A nanobody against a TfoX/Sxy family protein

An arginine stands near the end of the last helix of the target, a TfoX/Sxy family protein from Paracoccaceae, just past a run of alanines and leucines. The starting nanobody is modelled against this helix. Every structure here is a prediction, and every verdict on binding is computed from those structures rather than measured.

Target: MAHDEGVAELLRERLEGERFREQRMFGGLALMVEGHMVAGVLGESALFRPGRDRMEEALALPGVTPMTMGARTMGGFVAASPEALGDDATLDRLLALSLACIRALPPKA

Starting nanobody: EVQLVESGGGVVQPGGSLRLSCVASRITISSRMMAWYRQTPGNQRDWLATITRSGFENYADSVKGRFTVSRDNAKNTVYLQMNSLRPEDTALYYCRDEFRMYWGQGTLVTVSS

Predicted starting complex, target first:
Amino acid sequence: MAHDEGVAELLRERLEGERFREQRMFGGLALMVEGHMVAGVLGESALFRPGRDRMEEALALPGVTPMTMGARTMGGFVAASPEALGDDATLDRLLALSLACIRALPPKA
Amino acid sequence: EVQLVESGGGVVQPGGSLRLSCVASRITISSRMMAWYRQTPGNQRDWLATITRSGFENYADSVKGRFTVSRDNAKNTVYLQMNSLRPEDTALYYCRDEFRMYWGQGTLVTVSS
């Protein structure tokens, strides 16, 4: 059990649709669109992928911080607090920014 | 069956404006993340703009400041206001529910002098 199931269920509800796929990841759960991660759950944290170009916009949202693993910052990823996850407008914006990021990437086979 | 019907395309000179409409049936757009895309022959569809359930708007750099996405929930319709049109905006324009796979037929925009 490497991730919070309540956080996972919240993300599933918001991403319900034909385009998204779940993928188990080391230590967590990834939510994929066209083979690219747009959101995920690691422990009790939800993470999103606005990408390096949209980090400033994402970090301006309440309850959103840079995603870190130990001492290392994961560039292009942010973590969302429970407060951020509970706010529909913030969650929607994080999803929209993450989808914008992956559109510049080729689909993975 | 869900249908998205785009309209409002046409021929316009550079610098001109058009407003595209996307009328949805059998879904309620107020609960959806809706987006506009465009496509030129031989190329994949390019994302242009997204409007979320709460009204947040996000734009591709190529159209930011020129295009505005909006919606009228009472008419179940999404709009794309296109200003300062350029020849490179010539394309077939589609709206989409970002979490579903279906597409409409599109509406053609031609920007030509």
């Amino acid at each position: 059990m490497a991730h919070d199931e309540g956080v996972a269920e919240l993300l599933r509800e918001r991403l319900e649709g034909e385009r998204f796929r779940e993928q188990r990841m080391f230590g967590g759960l990834a939510l994929m669109v066209e083979g690219h991660m747009v959101a995920g759950v690691l422990g009790e944290s939800a993470l999103f992928r606005p990408g390096r170009d949209r980090m400033e916009e994402a970090l301006a949202l309440p309850g959103v911080t840079p995603m870190t693993m130990g001492a290392r910052t994961m560039g292009g990823f942010v973590a969302a607090s429970p407060e951020a996850l509970g706010d529909d407008a913030t969650l929607d914006r994080l999803l929209a920014l993450s989808l914008a990021c992956i559109r510049a990437l080729p689909p993975k086979a | 069956e869900v249908q998205l019907v785009e309209s409002g395309g046409g021929v316009v000179q550079p610098g001109g404006s058009l407003r595209l409409s996307c009328v949805a049936s059998r879904i309620t757009i107020s609960s959806r993340m809706m987006a506009w895309y465009r496509q030129t022959p031989g190329n994949q569809r390019d994302w242009l703009a997204t409007i979320t359930r709460s009204g947040f708007e996000n734009y591709a750099d190529s159209v930011k400041g020129r295009f505005t996405v909006s919606r009228d929930n009472a008419k179940n319709t999404v709009y794309l206001q296109m200003n300062s049109l350029r020849p490179e905006d010539t394309a077939l324009y589609y709206c989409r529910d970002e979490f579903r796979m279906y597409w409409g037929q599109g509406t053609l925009v031609t920007v030509s002098s």

Numbering is sequential along each chain, with no antibody scheme. The arginine is target R103, initially held by binder Y37, W47 and E98. CDR2 lies along the helix from target D88 to L97, while CDR3 reaches target L15, L99 and the loop from E16 to R19. Each mutant is made from, and compared with, the best design so far, called the template. Swaps always refer to the binder.

1. M33F+R96P+E98Y sharply reduces predicted binding. In the template, binder M33 rests on target A96, binder R96 lies against target R19, and binder E98 forms salt bridges with target R19 and R103. The mutant cannot be placed reliably. Removing the acid between two arginines is a plausible cause, but so are the proline and the added bulk.

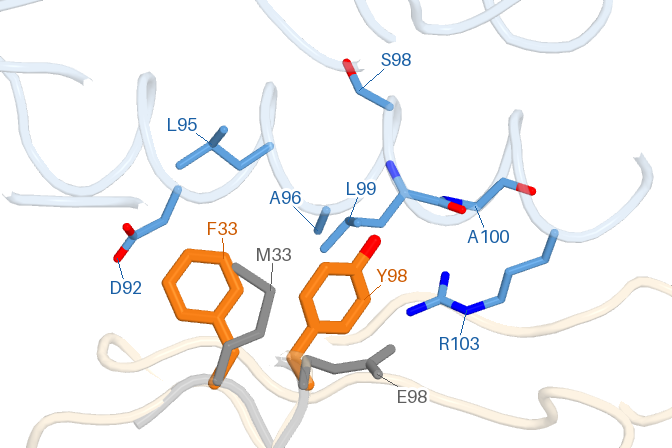
E98Y and M33F laid onto the template's pose near target A96, L99 and R103, with old side chains gray, new ones orange and target residues blue. Throughout, dashed lines are the polar contacts of just the one model drawn; the discussion ignores those that don't recur across predictions.

2. With T50F+N58V+R100A, predicted binding is improved. Binder T50 and N58 only grazed the target; now F50 covers target L99 and A100, and V58 sits against target R54, A96, L97 and A100. Binder Y59 gains a backbone hydrogen bond with target R54, while binder position 100 gives up its bond to the target E16 backbone. Burying the greasy helix face probably helps, though no swap is isolated. This becomes the template.

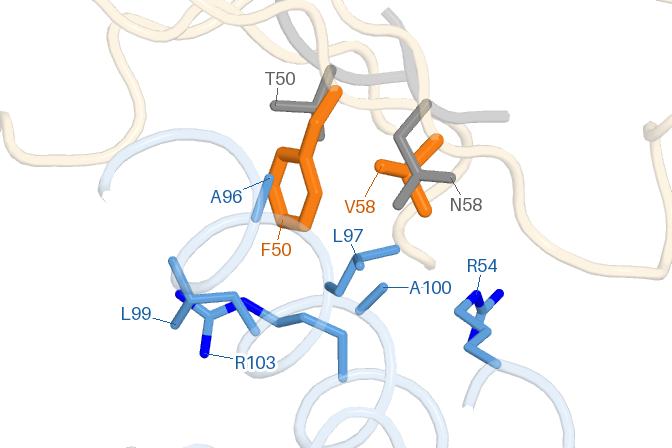
N58V and T50F beside target R54, A96, L97, L99 and A100.

3. S54D+F56G+F99Y is predicted to be very harmful, and no dependable pose emerges. Binder S54 hardly reached the target, but binder F56 lay on target R93 and L97, and binder F99 on target L15, E18, L95 and L99. Glycine removes one ring, and tyrosine brings a hydroxyl toward the leucines around the other. Either could be costly.

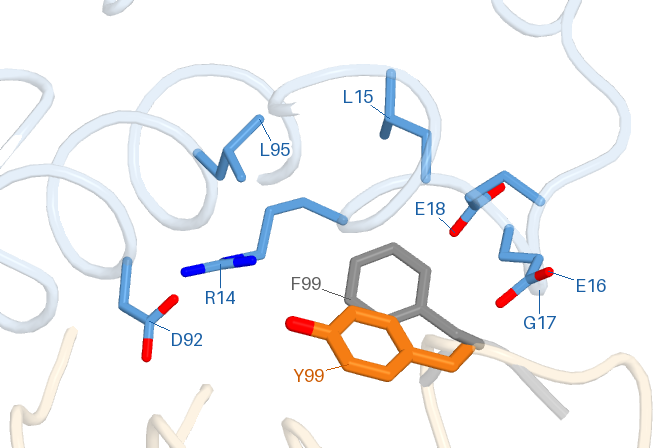
F99Y among target L15, E18 and L95.

4. Predicted binding falls steeply for R53S+F56Y+V58P. Binder R53 had a salt bridge to target D92, which serine cannot make, and binder F56 and V58 shared target L97. Proline may also distort the CDR2 strand. The model settles on no convincing complex, so these possibilities cannot be separated.

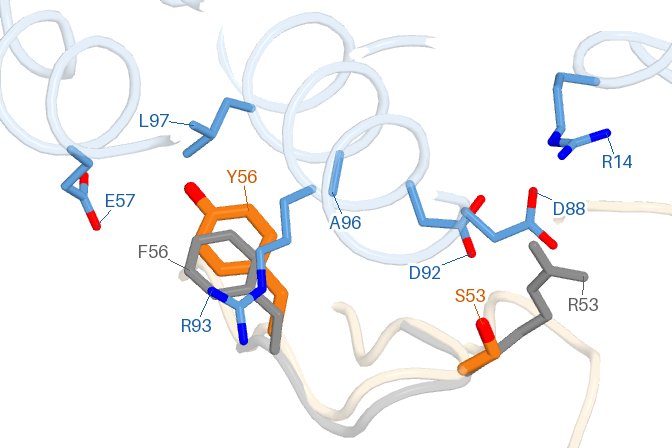
R53S and F56Y laid onto the template's pose near target D88, D92, R93 and L97.

5. S54T+F99I+M101G improves predicted binding and becomes the template. Binder I99 keeps to target L15 and makes a backbone-to-backbone hydrogen bond with target E18, though it touches fewer residues than phenylalanine did. Binder T54 only brushes target A89 and D92, and G101 loses the methionine's faint contacts. The gain has no clear source in the contacts; perhaps the smaller side chains let CDR3 settle against the target loop.

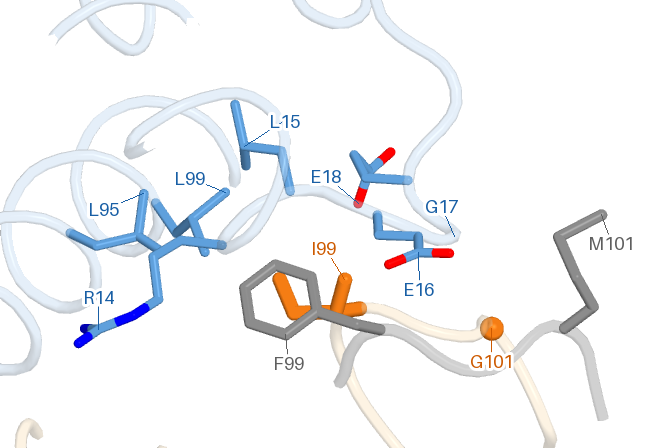
F99I and M101G near target L15, G17, E18 and L99.

6. F56L alone is predicted to be severely harmful. The binder's phenylalanine spanned target R93, A96 and L97, and with leucine the nanobody has no reliable placement. Hydrophobicity is evidently not enough. A broad, flat ring probably covers the small alanine and its long neighbours in a way that a branched chain cannot.

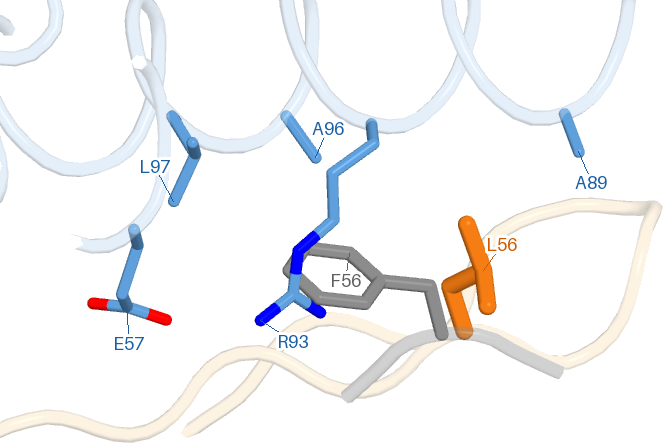
F56L facing target R93, A96 and L97.

7. R96L+E98W+I99F leaves predicted binding greatly reduced, with the pose uncertain. Leucine removes a possible repulsion between binder R96 and target R103, but tryptophan removes the salt bridge from binder E98 to that same arginine. Binder I99, on target L15, also grows. As in mutant 1, an aromatic in place of the acid accompanies a large loss.

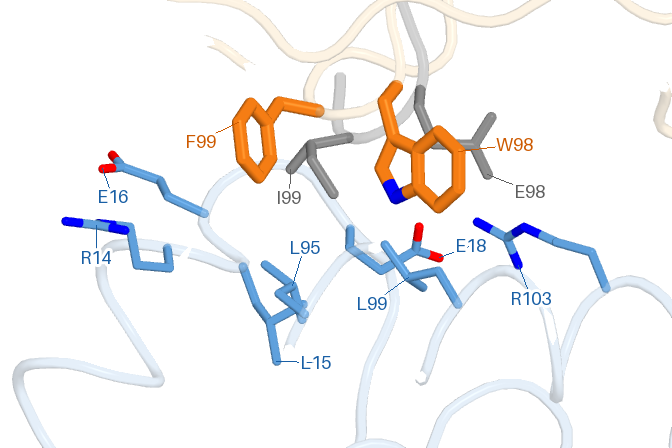
I99F and E98W laid onto the template's pose near target L15, L99 and R103.

8. F50T+I99F+A100G is predicted to be harmful. Binder T50 just reaches target A96, leaving the contacts of F50 with target L99 and A100 unmade. Binder F99 touches target L15 and L99 but lacks the backbone bond to target E18, and glycine at binder position 100 loses only a passing contact with target G17. The uncovered helix is the likeliest cost.

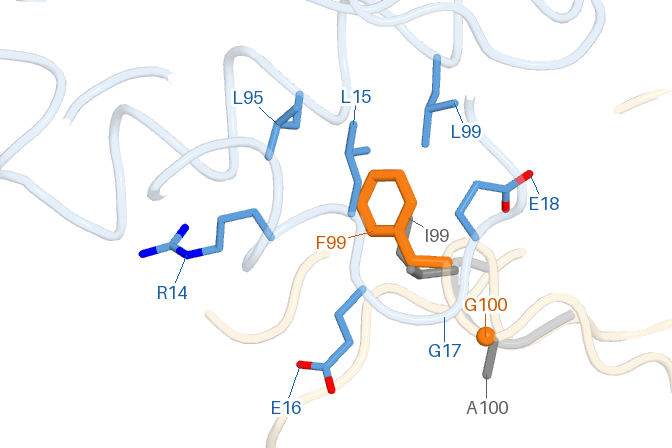
I99F and A100G near target L15, G17, E18 and L99.

9. For V58D+I99F+A100R, predicted binding is much reduced and no pose can be trusted. Binder F99 and R100 were both in the starting design, so suspicion falls on D58. It replaces a valine lying on target R54, A96 and L97, and burying a carboxylate there could cost more than the nearby arginine repays.

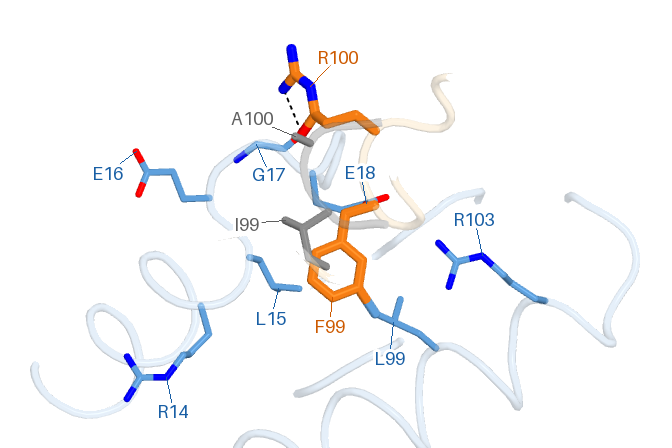
I99F and A100R near target L15, E16, G17 and E18.

10. E98D is predicted to be helpful. Binder D98 keeps the salt bridge to target R103 and adds a backbone hydrogen bond with it, while binder I99 now reaches target L99. The charge is the same and the side chain one carbon shorter, which seems to draw CDR3 closer to the helix. The swap is carried forward.

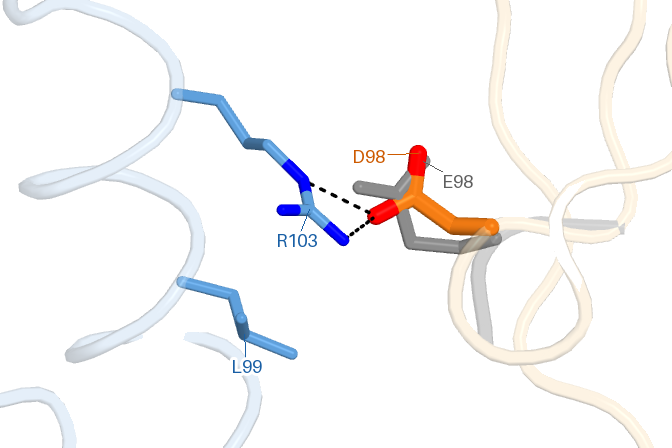
E98D beside target L99 and R103.

11. S31T leaves predicted binding essentially unchanged. Neither serine nor threonine at this CDR1 position holds a lasting contact. Elsewhere, binder T54 gains a hydrogen bond to target D92 and binder I99 slips off target L99, with no clear net effect. The template keeps its serine.

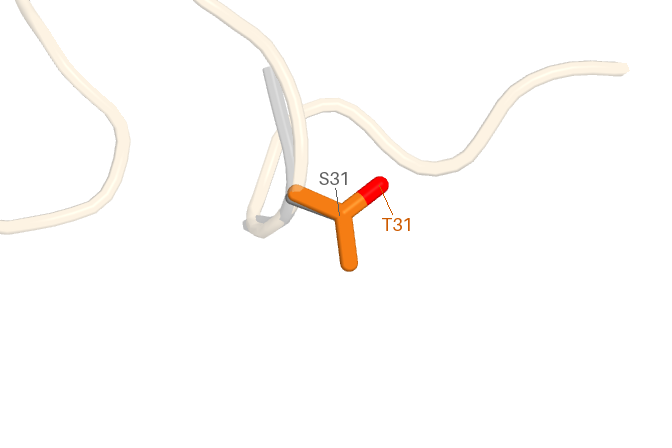
S31T, with no target residue close enough to be drawn.

12. F50N+F56L+V58T brings a large drop in predicted binding. These three binder positions together covered the target helix from R93 to A100, and the mutant has no credible pose. F56L was already damaging alone, so this says little about the two polar replacements.

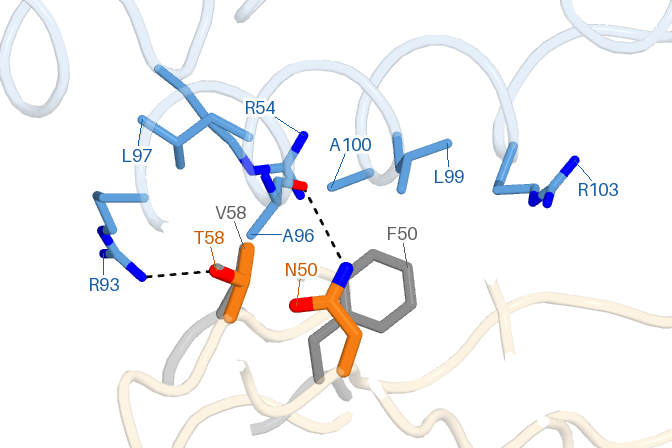
V58T and F50N near target R54, A96, L97, L99 and A100.

13. F50M+R53E+T54S is predicted to do great harm, again without a settled pose. Binder R53 paired with target D92, so glutamate would set acid against acid, though it might suit target R14. Methionine also replaces the binder's ring on target L99 and A100, and serine trims the binder threonine that touched target A89. The blame cannot be divided.

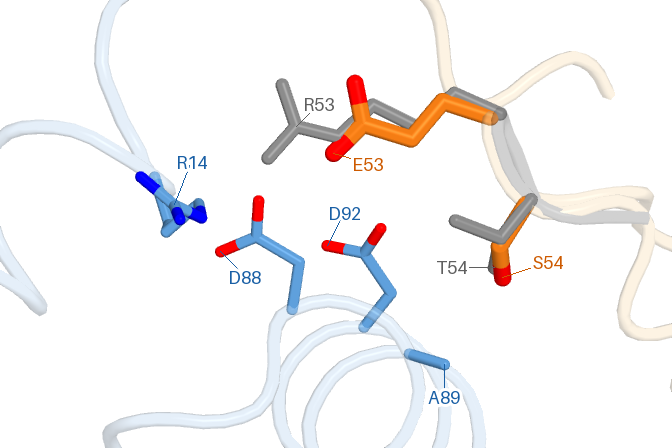
R53E and T54S laid onto the template's pose near target R14, D88, A89 and D92.

14. Predicted binding is heavily reduced by F50L+T54S+I99F. Binder L50 keeps target A100 but loses target L99. Binder F99 retains target L15, L99 and the backbone bond to E18, and binder S54 and Y37 gain hydrogen bonds to target D92 and R103, respectively. The smaller residue at binder position 50 may matter, but the contacts hardly account for so large a loss.

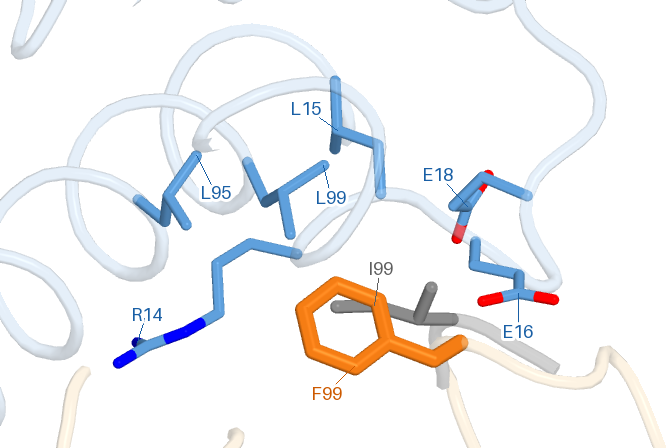
I99F among target L15, E18, L95 and L99.

15. I29V+S31T+T52S is predicted to be helpful, and it becomes the template. The two CDR1 positions stay clear of the target. Binder T52 merely leaned on target D92, whereas S52 hydrogen-bonds to it, and binder T54 now closes on the same aspartate with side-chain and backbone hydrogen bonds. Since S31T alone was predicted to be harmless, T52S is the natural suspect, though I29V could act indirectly.

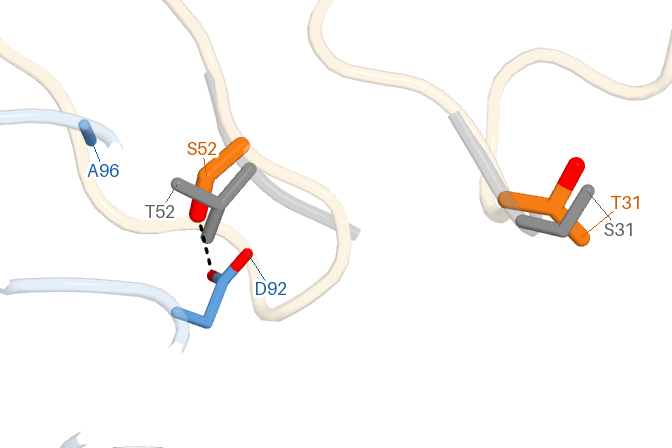
T52S and S31T, with target D92 and A96.

16. With T54I+V58P+D98S, predicted binding is far weaker. Isoleucine lacks the hydroxyl that binder T54 offered target D92, proline displaces binder V58 from its seat around target L97, and serine cannot replace the salt bridge from binder D98 to target R103. Three anchors change at once, and the complex cannot be modelled with assurance.

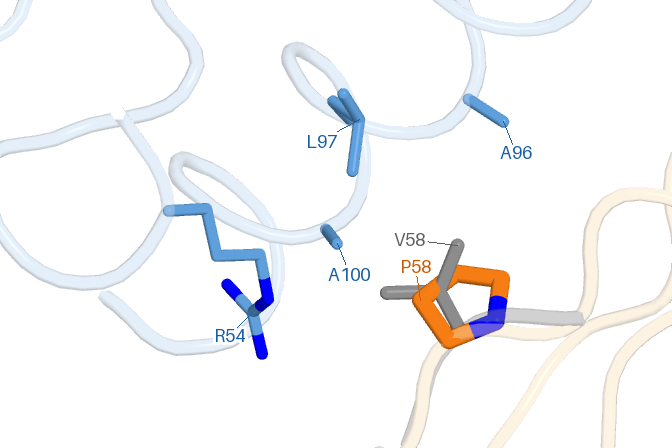
V58P laid onto the template's pose near target R54, A96, L97 and A100.

17. F50A+R53Y+Y59H reduces predicted binding by a wide margin. Binder A50 no longer engages the target, binder V58 lifts off target A96 and L97, and binder I99 leaves target L99. Binder Y53 trades salt bridges with target D88 and D92 for packing, plus hydrogen bonds to target R14 and D88. Binder H59 keeps the backbone bond to target R54. The ring at binder position 50 may help seat its neighbours too.

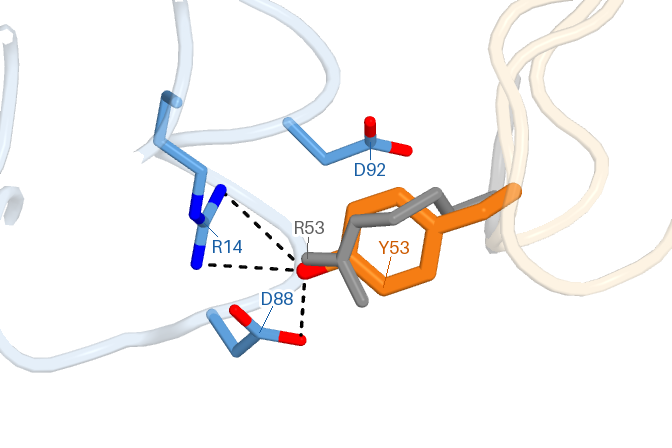
R53Y beside target R14, D88 and D92.

18. F50T+D98E+I99L is predicted to be strongly harmful. Binder T50 makes no lasting contact, and binder V58 again leaves target A96 and L97. Binder E98 keeps the salt bridge to target R103 without the backbone bond, and binder L99 holds target L99 and the E18 backbone but loses L15. New contacts from binder M33 to target L95 and binder Y37 to target R103 apparently do not compensate.

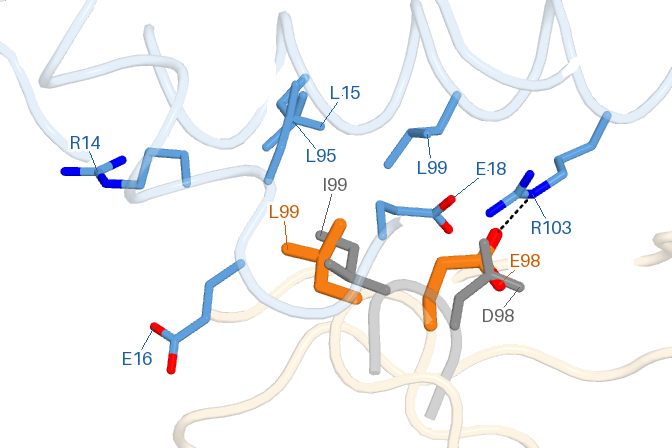
I99L and D98E near target L15, E18, L99 and R103.

The best design overall is mutant 15, with a confidently modelled interface and predicted binding greatly improved over the start. It carries I29V+S31T+T50F+T52S+S54T+N58V+E98D+F99I+R100A+M101G.

Final nanobody: EVQLVESGGGVVQPGGSLRLSCVASRITVSTRMMAWYRQTPGNQRDWLAFISRTGFEVYADSVKGRFTVSRDNAKNTVYLQMNSLRPEDTALYYCRDDIAGYWGQGTLVTVSS

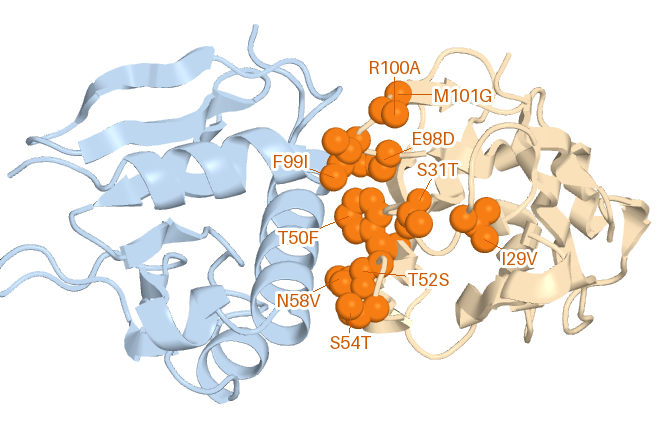
The whole final complex, with the target pale blue, the binder pale orange and side chains that differ from the start as orange spheres.

The predictions favor a binder that covers the target helix around A96, L97, L99 and A100 with nonpolar side chains: phenylalanines at binder positions 50 and 56 and valine at 58, alongside the unchanged M33 and W47. The ring at 56 has direct support from a single swap. The one at 50 is inferred, since every mutant that removed it fared worse but carried other swaps.

They also favor polar partners at both ends of that patch. Target D88 and D92 take binder R53, with the small hydroxyls of binder S52 and T54 gathered on D92. Target R103 takes an acid at binder position 98, preferably aspartate. Isoleucine at binder position 99 suits target L15 and L99 while its backbone pairs with target E18, and small residues are accepted at binder positions 100 and 101.

On these predictions, the things to avoid are shrinking either phenylalanine, putting proline or an acid at binder position 58, and giving up the charge at binder position 53 or 98. Apart from F56L, those warnings all rest on combined swaps.